A binder for the Roseobacteraceae UPF0102 protein EDD53_1676 faces a mixed chemical surface. The site combines leucine, isoleucine and alanine side chains with acidic groups and stretches of loop backbone, so the problem is to cover nonpolar surface without stranding polar groups away from water.

Target sequence: MTSDRPWHPSITGDDRKARGSLAYLSGLAGENAVCAQYEARGYRLCETRWRGRAGEIDLIFEKSDMFIFVEVKTSQSLARAADSLSARQLGRICTSAQDYIAQTPQGTLADMRIDVALVDAKGAIEIIENASIL

Starting design, a helical minibinder of 77 residues: SLSPQERLILQVRFIRFAYAMADRIPDRRRGRRMLEEFQRANREGRSFEEKIEVFRKYVGDDELLRRGIERLERLAQ

In silico complex, binder last:
């Protein structure tokens, strides 16, 4: 068997770019679809991947002086995405959310909510509102 | 009563259980309805005991799920 040159319309060309683009587009499509669901409910996107003192928050939305802090979990299935959730991470998100709120004009008078968005490999989304119960 | 950290840990257990249960329920439509009720209970700030009742409504006669629900109920006391 002889290896061919990269000149052929080979797997390394289209397949590598397609796989890289598909993985990137799948991740981006998942986050975009989560954003679209919140925006359809009248929430405005404020920040992505915002860093607080305790860690990064994936998505921050606002509506009527309510701030929604969203952790996005993506996996092969919704059950696997749910299984990847940890109380420690949600606790860090709560702390960073308080950092964000403190920087707003409303300050601690603003309402806040921590949500979890589960995304599977087919792009199905489930939103668990009030995931922290804090 | 539960500390804020204990409540957060228990909430994560409830979420994990809800989605594992939905995968195990043979009728996919029934599993989805259970998840919708669980999500509504979260939105409305319902108690852990009220969320247990959602699981009980859908569990049928599955022994593993029944034992899982009993474990969650004991933790929520």
């Amino acid at each position: 068997m002889t290896s061919d040159r990269p000149w052929h319309p080979s797997i390394t060309g289209d397949d590598r770019k397609a796989r890289g683009s598909l993985a990137y587009l799948s991740g981006l499509a998942g986050e975009n679809a989560v954003c679209a669901q919140y925006e359809a409910r009248g929430y405005r996107l404020c920040e992505t991947r915002w860093r607080g003192r305790a860690g990064e928050i994936d998505l921050i939305f606002e509506k009527s002086d309510m701030f929604i802090f969203v952790e996005v979990k993506t996996s092969q299935s919704l059950a696997r995405a749910a299984d990847s959730l940890s109380a420690r991470q949600l606790g860090r998100i709560c702390t960073s959310a308080q950092d964000y709120i403190a920087q707003t004009p409303q300050g601690t008078l603003a309402d806040m909510r921590i949500d979890v968005a589960l995304v599977d490999a087919k792009g199905a989304i489930e939103i668990i509102e009030n995931a922290s119960i804090l | 009563s539960l500390s804020p950290q204990e409540r957060l840990i228990l909430q994560v257990r409830f979420i994990r259980f809800a989605y594992a249960m939905a995968d195990r329920i043979p009728d996919r439509r029934r599993g989805r309805r259970m998840l919708e009720e669980f999500q509504r209970a979260n939105r409305e700030g319902r108690s852990f005991e009220e969320k247990i009742e959602v699981f009980r409504k859908y569990v049928g006669d599955d022994e593993l799920l029944r034992r899982g629900i009993e474990r969650l109920e004991r933790l929520a006391q």

All structures and changes in binding described here are computed predictions, and none has been checked by experiment. Each round makes substitutions in the parent, the best binder so far. Residues cited with numbers of 77 and above belong to the target, and the rest to the binder.

## Round 1: Asp23→Leu and Phe48→Met

Asp23, in the binder's first helix, grazes target Ala79, while Phe48, in the third, has no lasting contact. Given both substitutions, the binder is predicted to bind far worse, and the parent stays.

No reliable bound arrangement emerges, so contacts cannot explain the loss or assign it to either substitution.

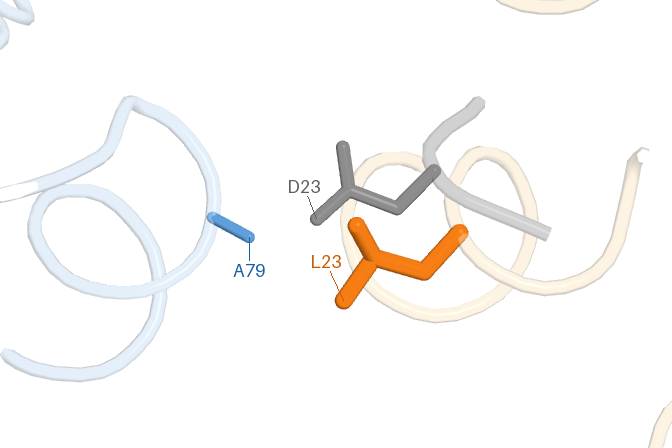
Asp23→Leu beside target Ala79, with the old side chain gray, the new one orange and the target blue. Dashes in these pictures mark polar contacts in a single prediction; a bond that most other predictions lack is treated as absent in the text.

## Round 2: Asp23→Glu and Asn42→Val

Asp23 brushes target Ala79. Asn42, in the second helix, rests on target Ile128 and hydrogen-bonds through its backbone to Asn130. With both substitutions, the modelled binder binds much more tightly and becomes the parent.

Glu23 hydrogen-bonds to target Ser77 and lies against Ala79. Val42 keeps the Ile128 contact without the Asn130 bond, and binder Gln11 gains a hydrogen bond to the Ala131 backbone. Glutamate's longer reach and valine's nonpolar surface may both contribute.

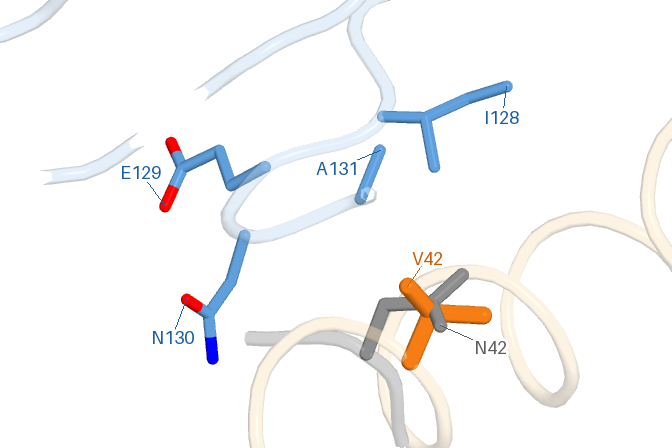
Asn42→Val with target Ile128, Glu129, Asn130 and Ala131.

## Round 3: Val12→Leu and Ile15→Leu

In the first helix, Val12 covers target Leu85, Ser86 and Ala87, and Ile15 meets Leu85 and Ile128. The double change is predicted to hurt badly and is dropped.

The variant cannot be placed with confidence. Leucine is also hydrophobic but branches farther from the backbone, which suggests that shape matters at one or both positions.

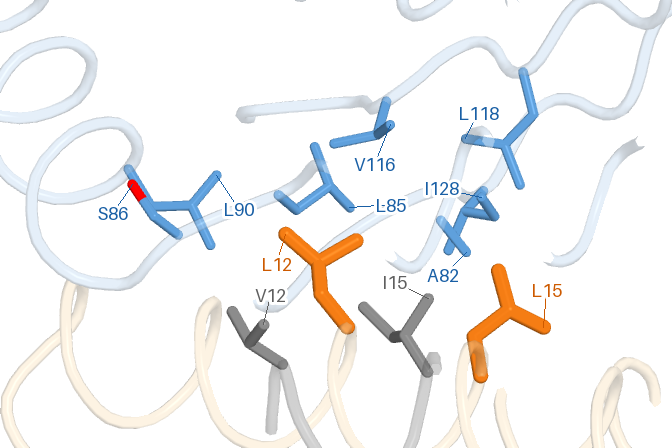
Val12→Leu and Ile15→Leu near target Leu85, Ser86 and Ile128.

## Round 4: Leu8→Ile and Ile9→Leu

Both first-helix residues touch target Ala87, and Leu8 also reaches Leu90 and Ser132. If the binder receives this pair, it is expected to bind worse, so the parent stays.

Ile8 trades Ser132 for Leu134, while Leu9 still meets Ala87. These modest shifts do not clearly explain the loss.

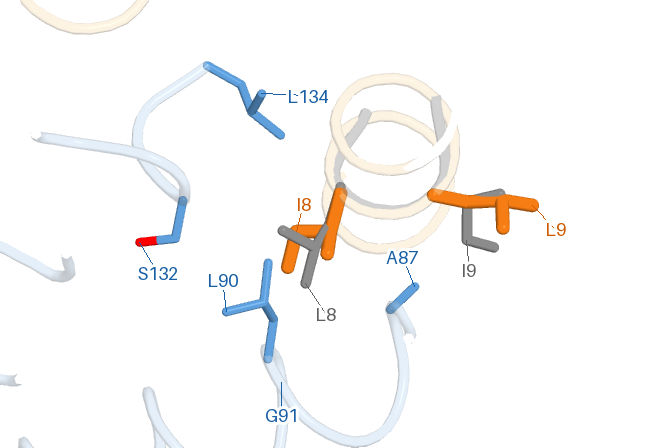
Leu8→Ile and Ile9→Leu near target Ala87, Leu90, Ser132 and Leu134.

## Round 5: Leu8→Pro and Phe48→His

Leu8 lies against target Ala87, Leu90 and Ser132, and in this parent Phe48 just reaches Leu134. With these substitutions, predicted binding is far weaker, and neither is kept.

Pro8 only skims Ala87 and Ser132, and His48 finds no stable partner. Proline lacks the amide hydrogen used in helical bonding and may distort the first helix, although His48 could share responsibility.

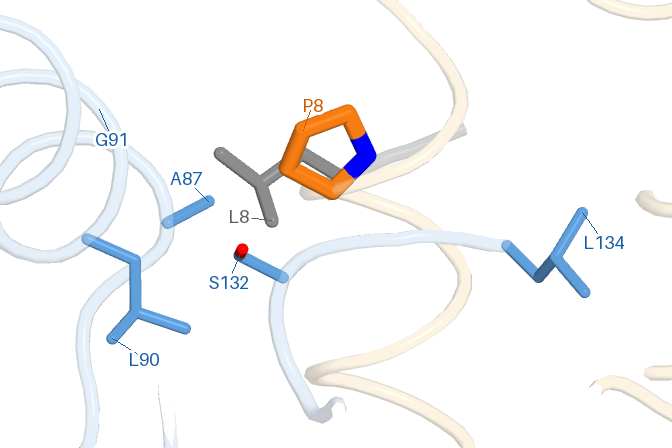
Leu8→Pro near target Ala87, Leu90 and Ser132.

## Round 6: Arg7→Lys and Arg16→Glu

Along the first helix, Arg7 touches target Leu134, while Arg16 lies against Asp83 and hydrogen-bonds to the Leu85 backbone. The change seems to hurt computed binding severely and is discarded.

No dependable complex is found. Glu16 would bring negative charge toward Asp83 and could not donate the hydrogen bond, a plausible cause that is not separated from the effect of Lys7.

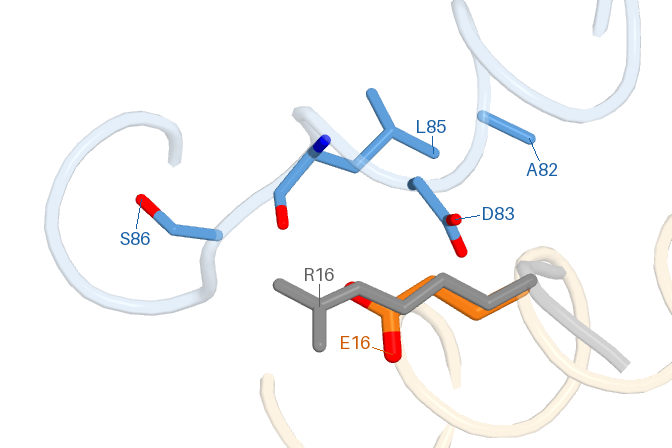
Arg16→Glu near target Asp83 and Leu85.

## Round 7: Arg16→Lys and Gln39→Lys

Arg16 engages target Asp83 and Leu85, and Gln39, in the second helix, hydrogen-bonds to Glu126. Given both lysines, the binder is predicted to bind better, and it becomes the parent.

Lys16 hydrogen-bonds to the backbones of Asp83 and Leu85. Lys39 forms a salt bridge with Glu126 and leans on Ile128. Binder Tyr19 gains a hydrogen bond to Glu126, though binder Glu36 now sits close to that like charge. Either lysine could drive the gain, as ammonium groups suit both carbonyls and carboxylates.

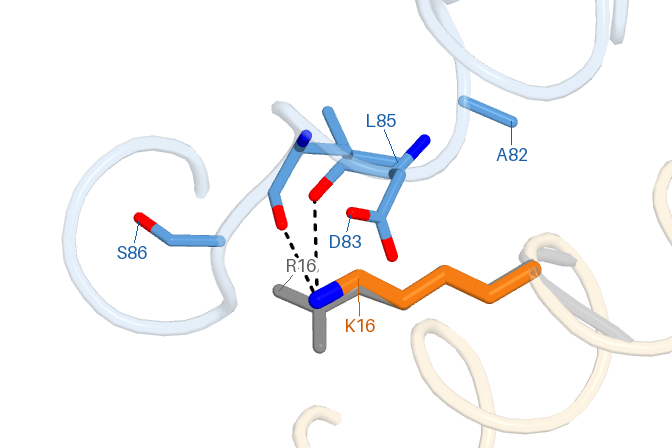
Arg16→Lys near target Asp83 and Leu85.

## Round 8: Phe48→Asn

Phe48 has no persistent contact with the target. With asparagine there, the binder appears in the model to bind about as tightly, and the parent is retained.

Asn48 makes no lasting contact either, so this position probably lies outside the working interface.

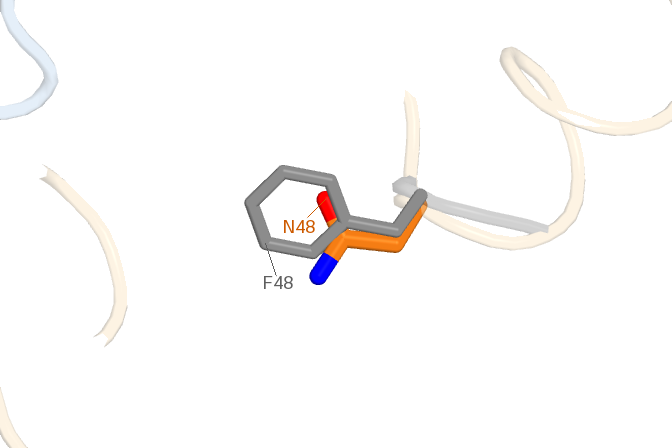
Phe48→Asn, with no target residue near enough to draw.

## Round 9: Tyr19→Met

Tyr19, in the first helix, fills a patch formed by target Leu78, Ala79, Ala82, Leu118 and Ile128, and hydrogen-bonds to Glu126. The substitution seems to do essentially nothing to predicted binding, so tyrosine stays.

Met19 loses the hydrogen bond and Ile128 but covers the rest, while binder Lys16 picks up Ala82. A flexible nonpolar chain can apparently stand in for the ring.

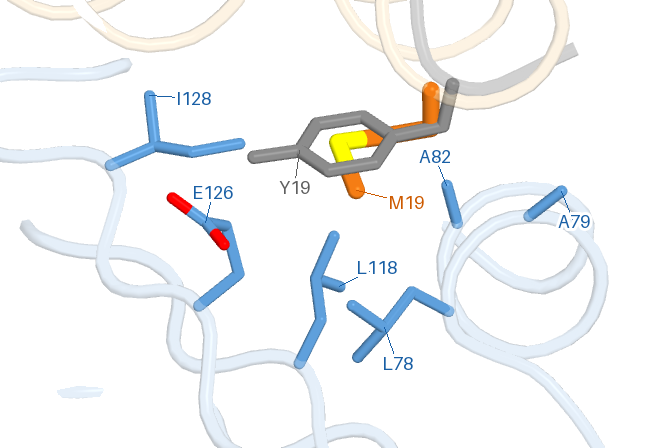
Tyr19→Met among target Leu78, Ala82, Leu118 and Glu126.

## Round 10: Tyr19→Phe

This substitution removes the hydroxyl that links Tyr19 to target Glu126. If the binder is given phenylalanine, it is expected to bind about the same, and the parent is unchanged.

Phe19 covers the same patch, and binder Gln11 gains contact with Leu134. The hydrogen bond probably adds little, perhaps because it only replaces bonds to water.

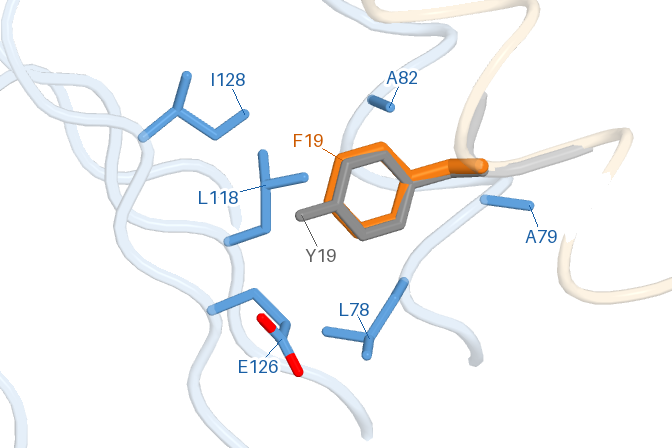
Tyr19→Phe among target Leu78, Leu118, Glu126 and Ile128.

## Round 11: Leu8→Ile and Val42→Thr

Leu8 now touches target Ala87, Leu90, Ser132 and Leu134, and Val42 sits on Ile128. With both substitutions, modelled binding is about as tight, and neither is adopted.

Thr42, shaped much like valine, keeps Ile128. Ile8 retains only Ala87, and binder Gln11 loses its bond to Ala131. Those lost contacts may be dispensable, unless threonine compensates.

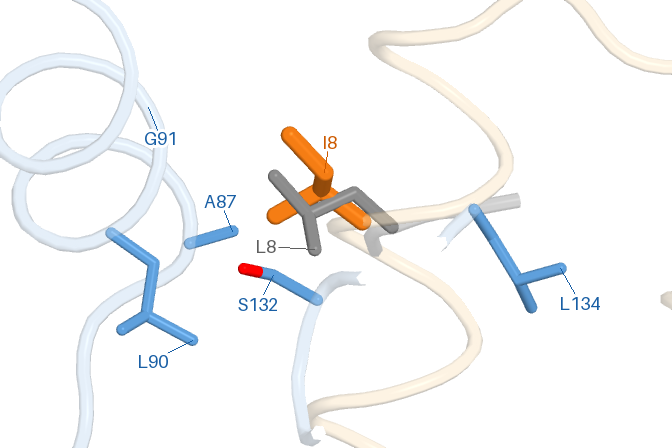
Leu8→Ile near target Ala87, Leu90, Ser132 and Leu134.

## Round 12: Arg7→Gln and Tyr19→Met

Arg7 rests on target Leu134, and Tyr19 occupies the patch around Leu78 and Leu118. The change has no clear effect on computed binding, so the parent stays.

Gln7 merely brushes Ile133, Met19 spans the whole patch, and binder Lys16 again reaches Ala82. Position 7 does not seem to need a positive charge.

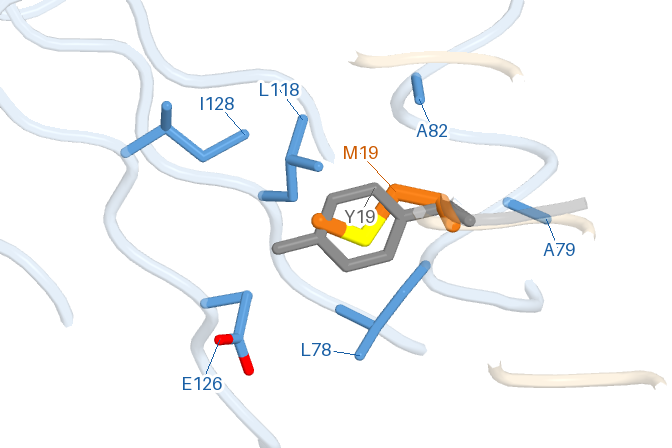
Tyr19→Met among target Leu78, Ala82, Leu118 and Ile128.

## Round 13: Tyr19→Arg

Tyr19 touches both the target's nonpolar patch and its acidic Glu126. Given arginine here, the binder is predicted to bind far worse, and tyrosine is kept.

Arg19 makes a salt bridge with Glu126 but otherwise holds only Leu78, and binder Glu23 loses Ala79. An ion pair apparently cannot repay the lost packing and the cost of bringing charge into nonpolar surroundings.

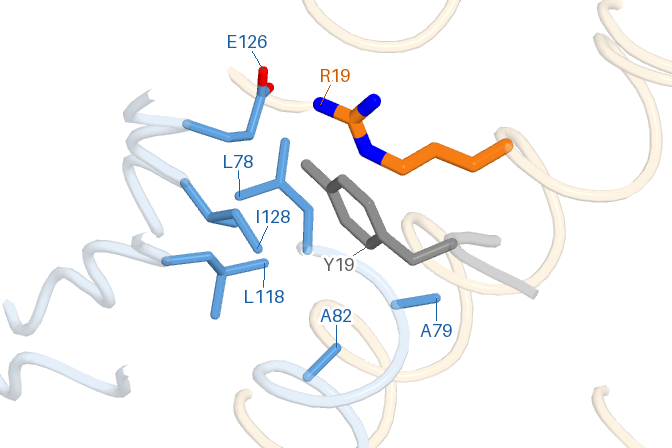
Tyr19→Arg among target Leu78, Ala79, Leu118 and Glu126.

## Round 14: Val12→Met and Tyr19→Glu

Val12 sits against target Leu85, Ser86 and Ala87, and Tyr19 covers the patch beside Glu126. With this pair, the modelled binder binds much less tightly and is set aside.

Its position on the target is uncertain. Glu19 might repel Glu126 and resist burial, while Met12 might crowd the Leu85 loop, but neither is tested alone.

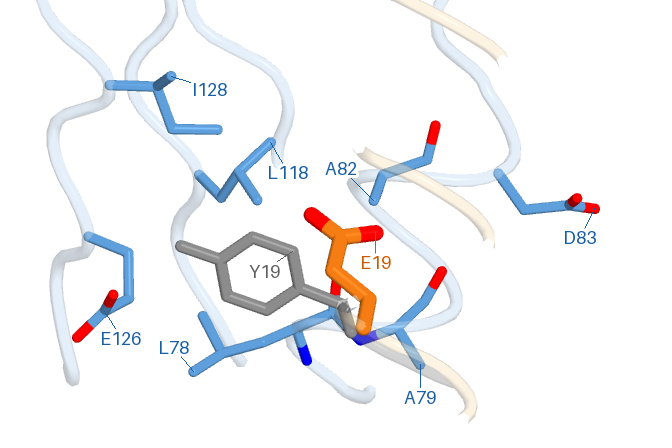
Tyr19→Glu, overlaid on the parent's pose, near target Leu78, Asp83 and Glu126.

## Round 15: Tyr19→Asn and Arg43→Tyr

Tyr19 fills the Leu78 patch. Arg43, in the second helix, lies along target Glu129 and hydrogen-bonds through its own backbone to Asn130. The change is predicted to hurt greatly and is not kept.

No convincing complex results. Asparagine is probably too small and polar for the patch, although replacing a cation beside Glu129 could also be costly.

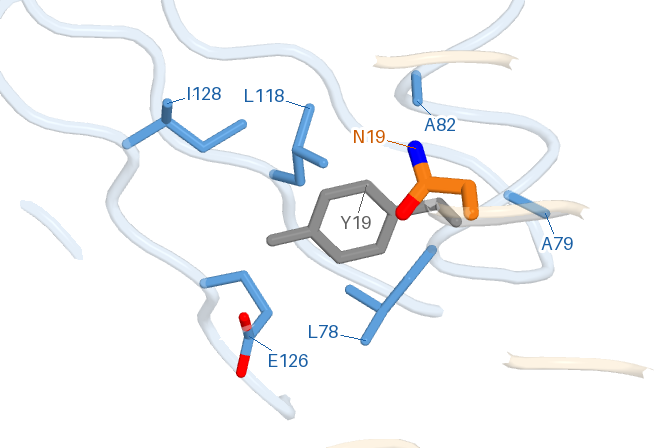
Tyr19→Asn, overlaid on the parent's pose, near target Leu78, Leu118 and Glu126.

## Round 16: Ile9→Ala

Ile9 touches only target Ala87. If the binder is given alanine here, it is expected to bind better, and the substitution is kept.

Ala9 scarcely reaches Ala87, so added contact does not explain the gain. Less bulk may let the first helix settle more comfortably against the target.

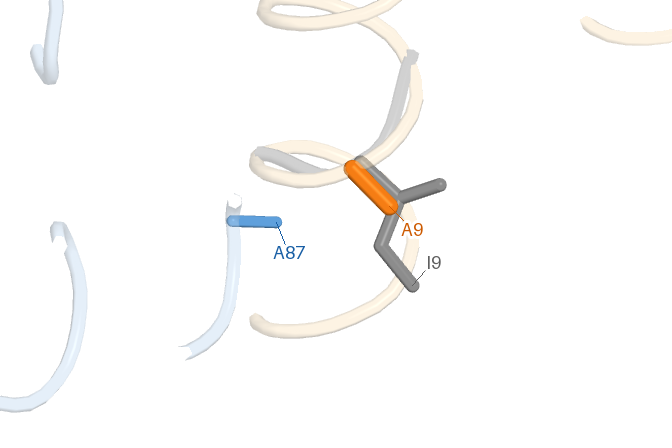
Ile9→Ala beside target Ala87.

## The final design and what the predictions favor

The best design carries Ile9→Ala, Arg16→Lys, Asp23→Glu, Gln39→Lys and Asn42→Val. It is predicted to bind far better than the starting design, with a confidently modelled interface.

Final sequence: SLSPQERLALQVRFIKFAYAMAERIPDRRRGRRMLEEFKRAVREGRSFEEKIEVFRKYVGDDELLRRGIERLERLAQ

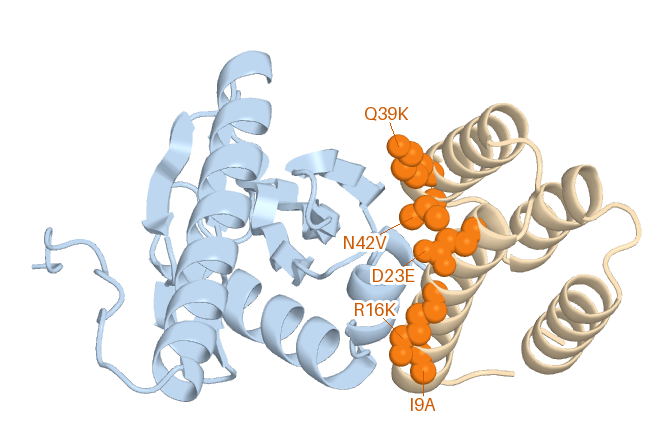
The final complex, with the target pale blue, the binder pale orange and side chains that differ from the start as orange spheres.

The predictions favor a nonpolar face on the binder's first helix, built from Leu8, Val12, Ile15 and a large, mostly hydrophobic residue at 19, where tyrosine, phenylalanine and methionine serve about equally. Position 9 does best with a small alanine. On the second helix, valine or perhaps threonine at 42 covers target Ile128.

Around this core, the favored binder offers Lys16 to the backbone of target Asp83 and Leu85, Glu23 to Ser77 and Lys39 to Glu126, and keeps Arg43 beside Glu129. These polar choices rest on paired substitutions, so their individual worth is uncertain.

The clearest thing to avoid is arginine at 19, even with a salt bridge on offer. Paired substitutions also argue against acidic or small polar residues there, an acid at 16, proline at 8, and longer or differently branched side chains at 12 and 15.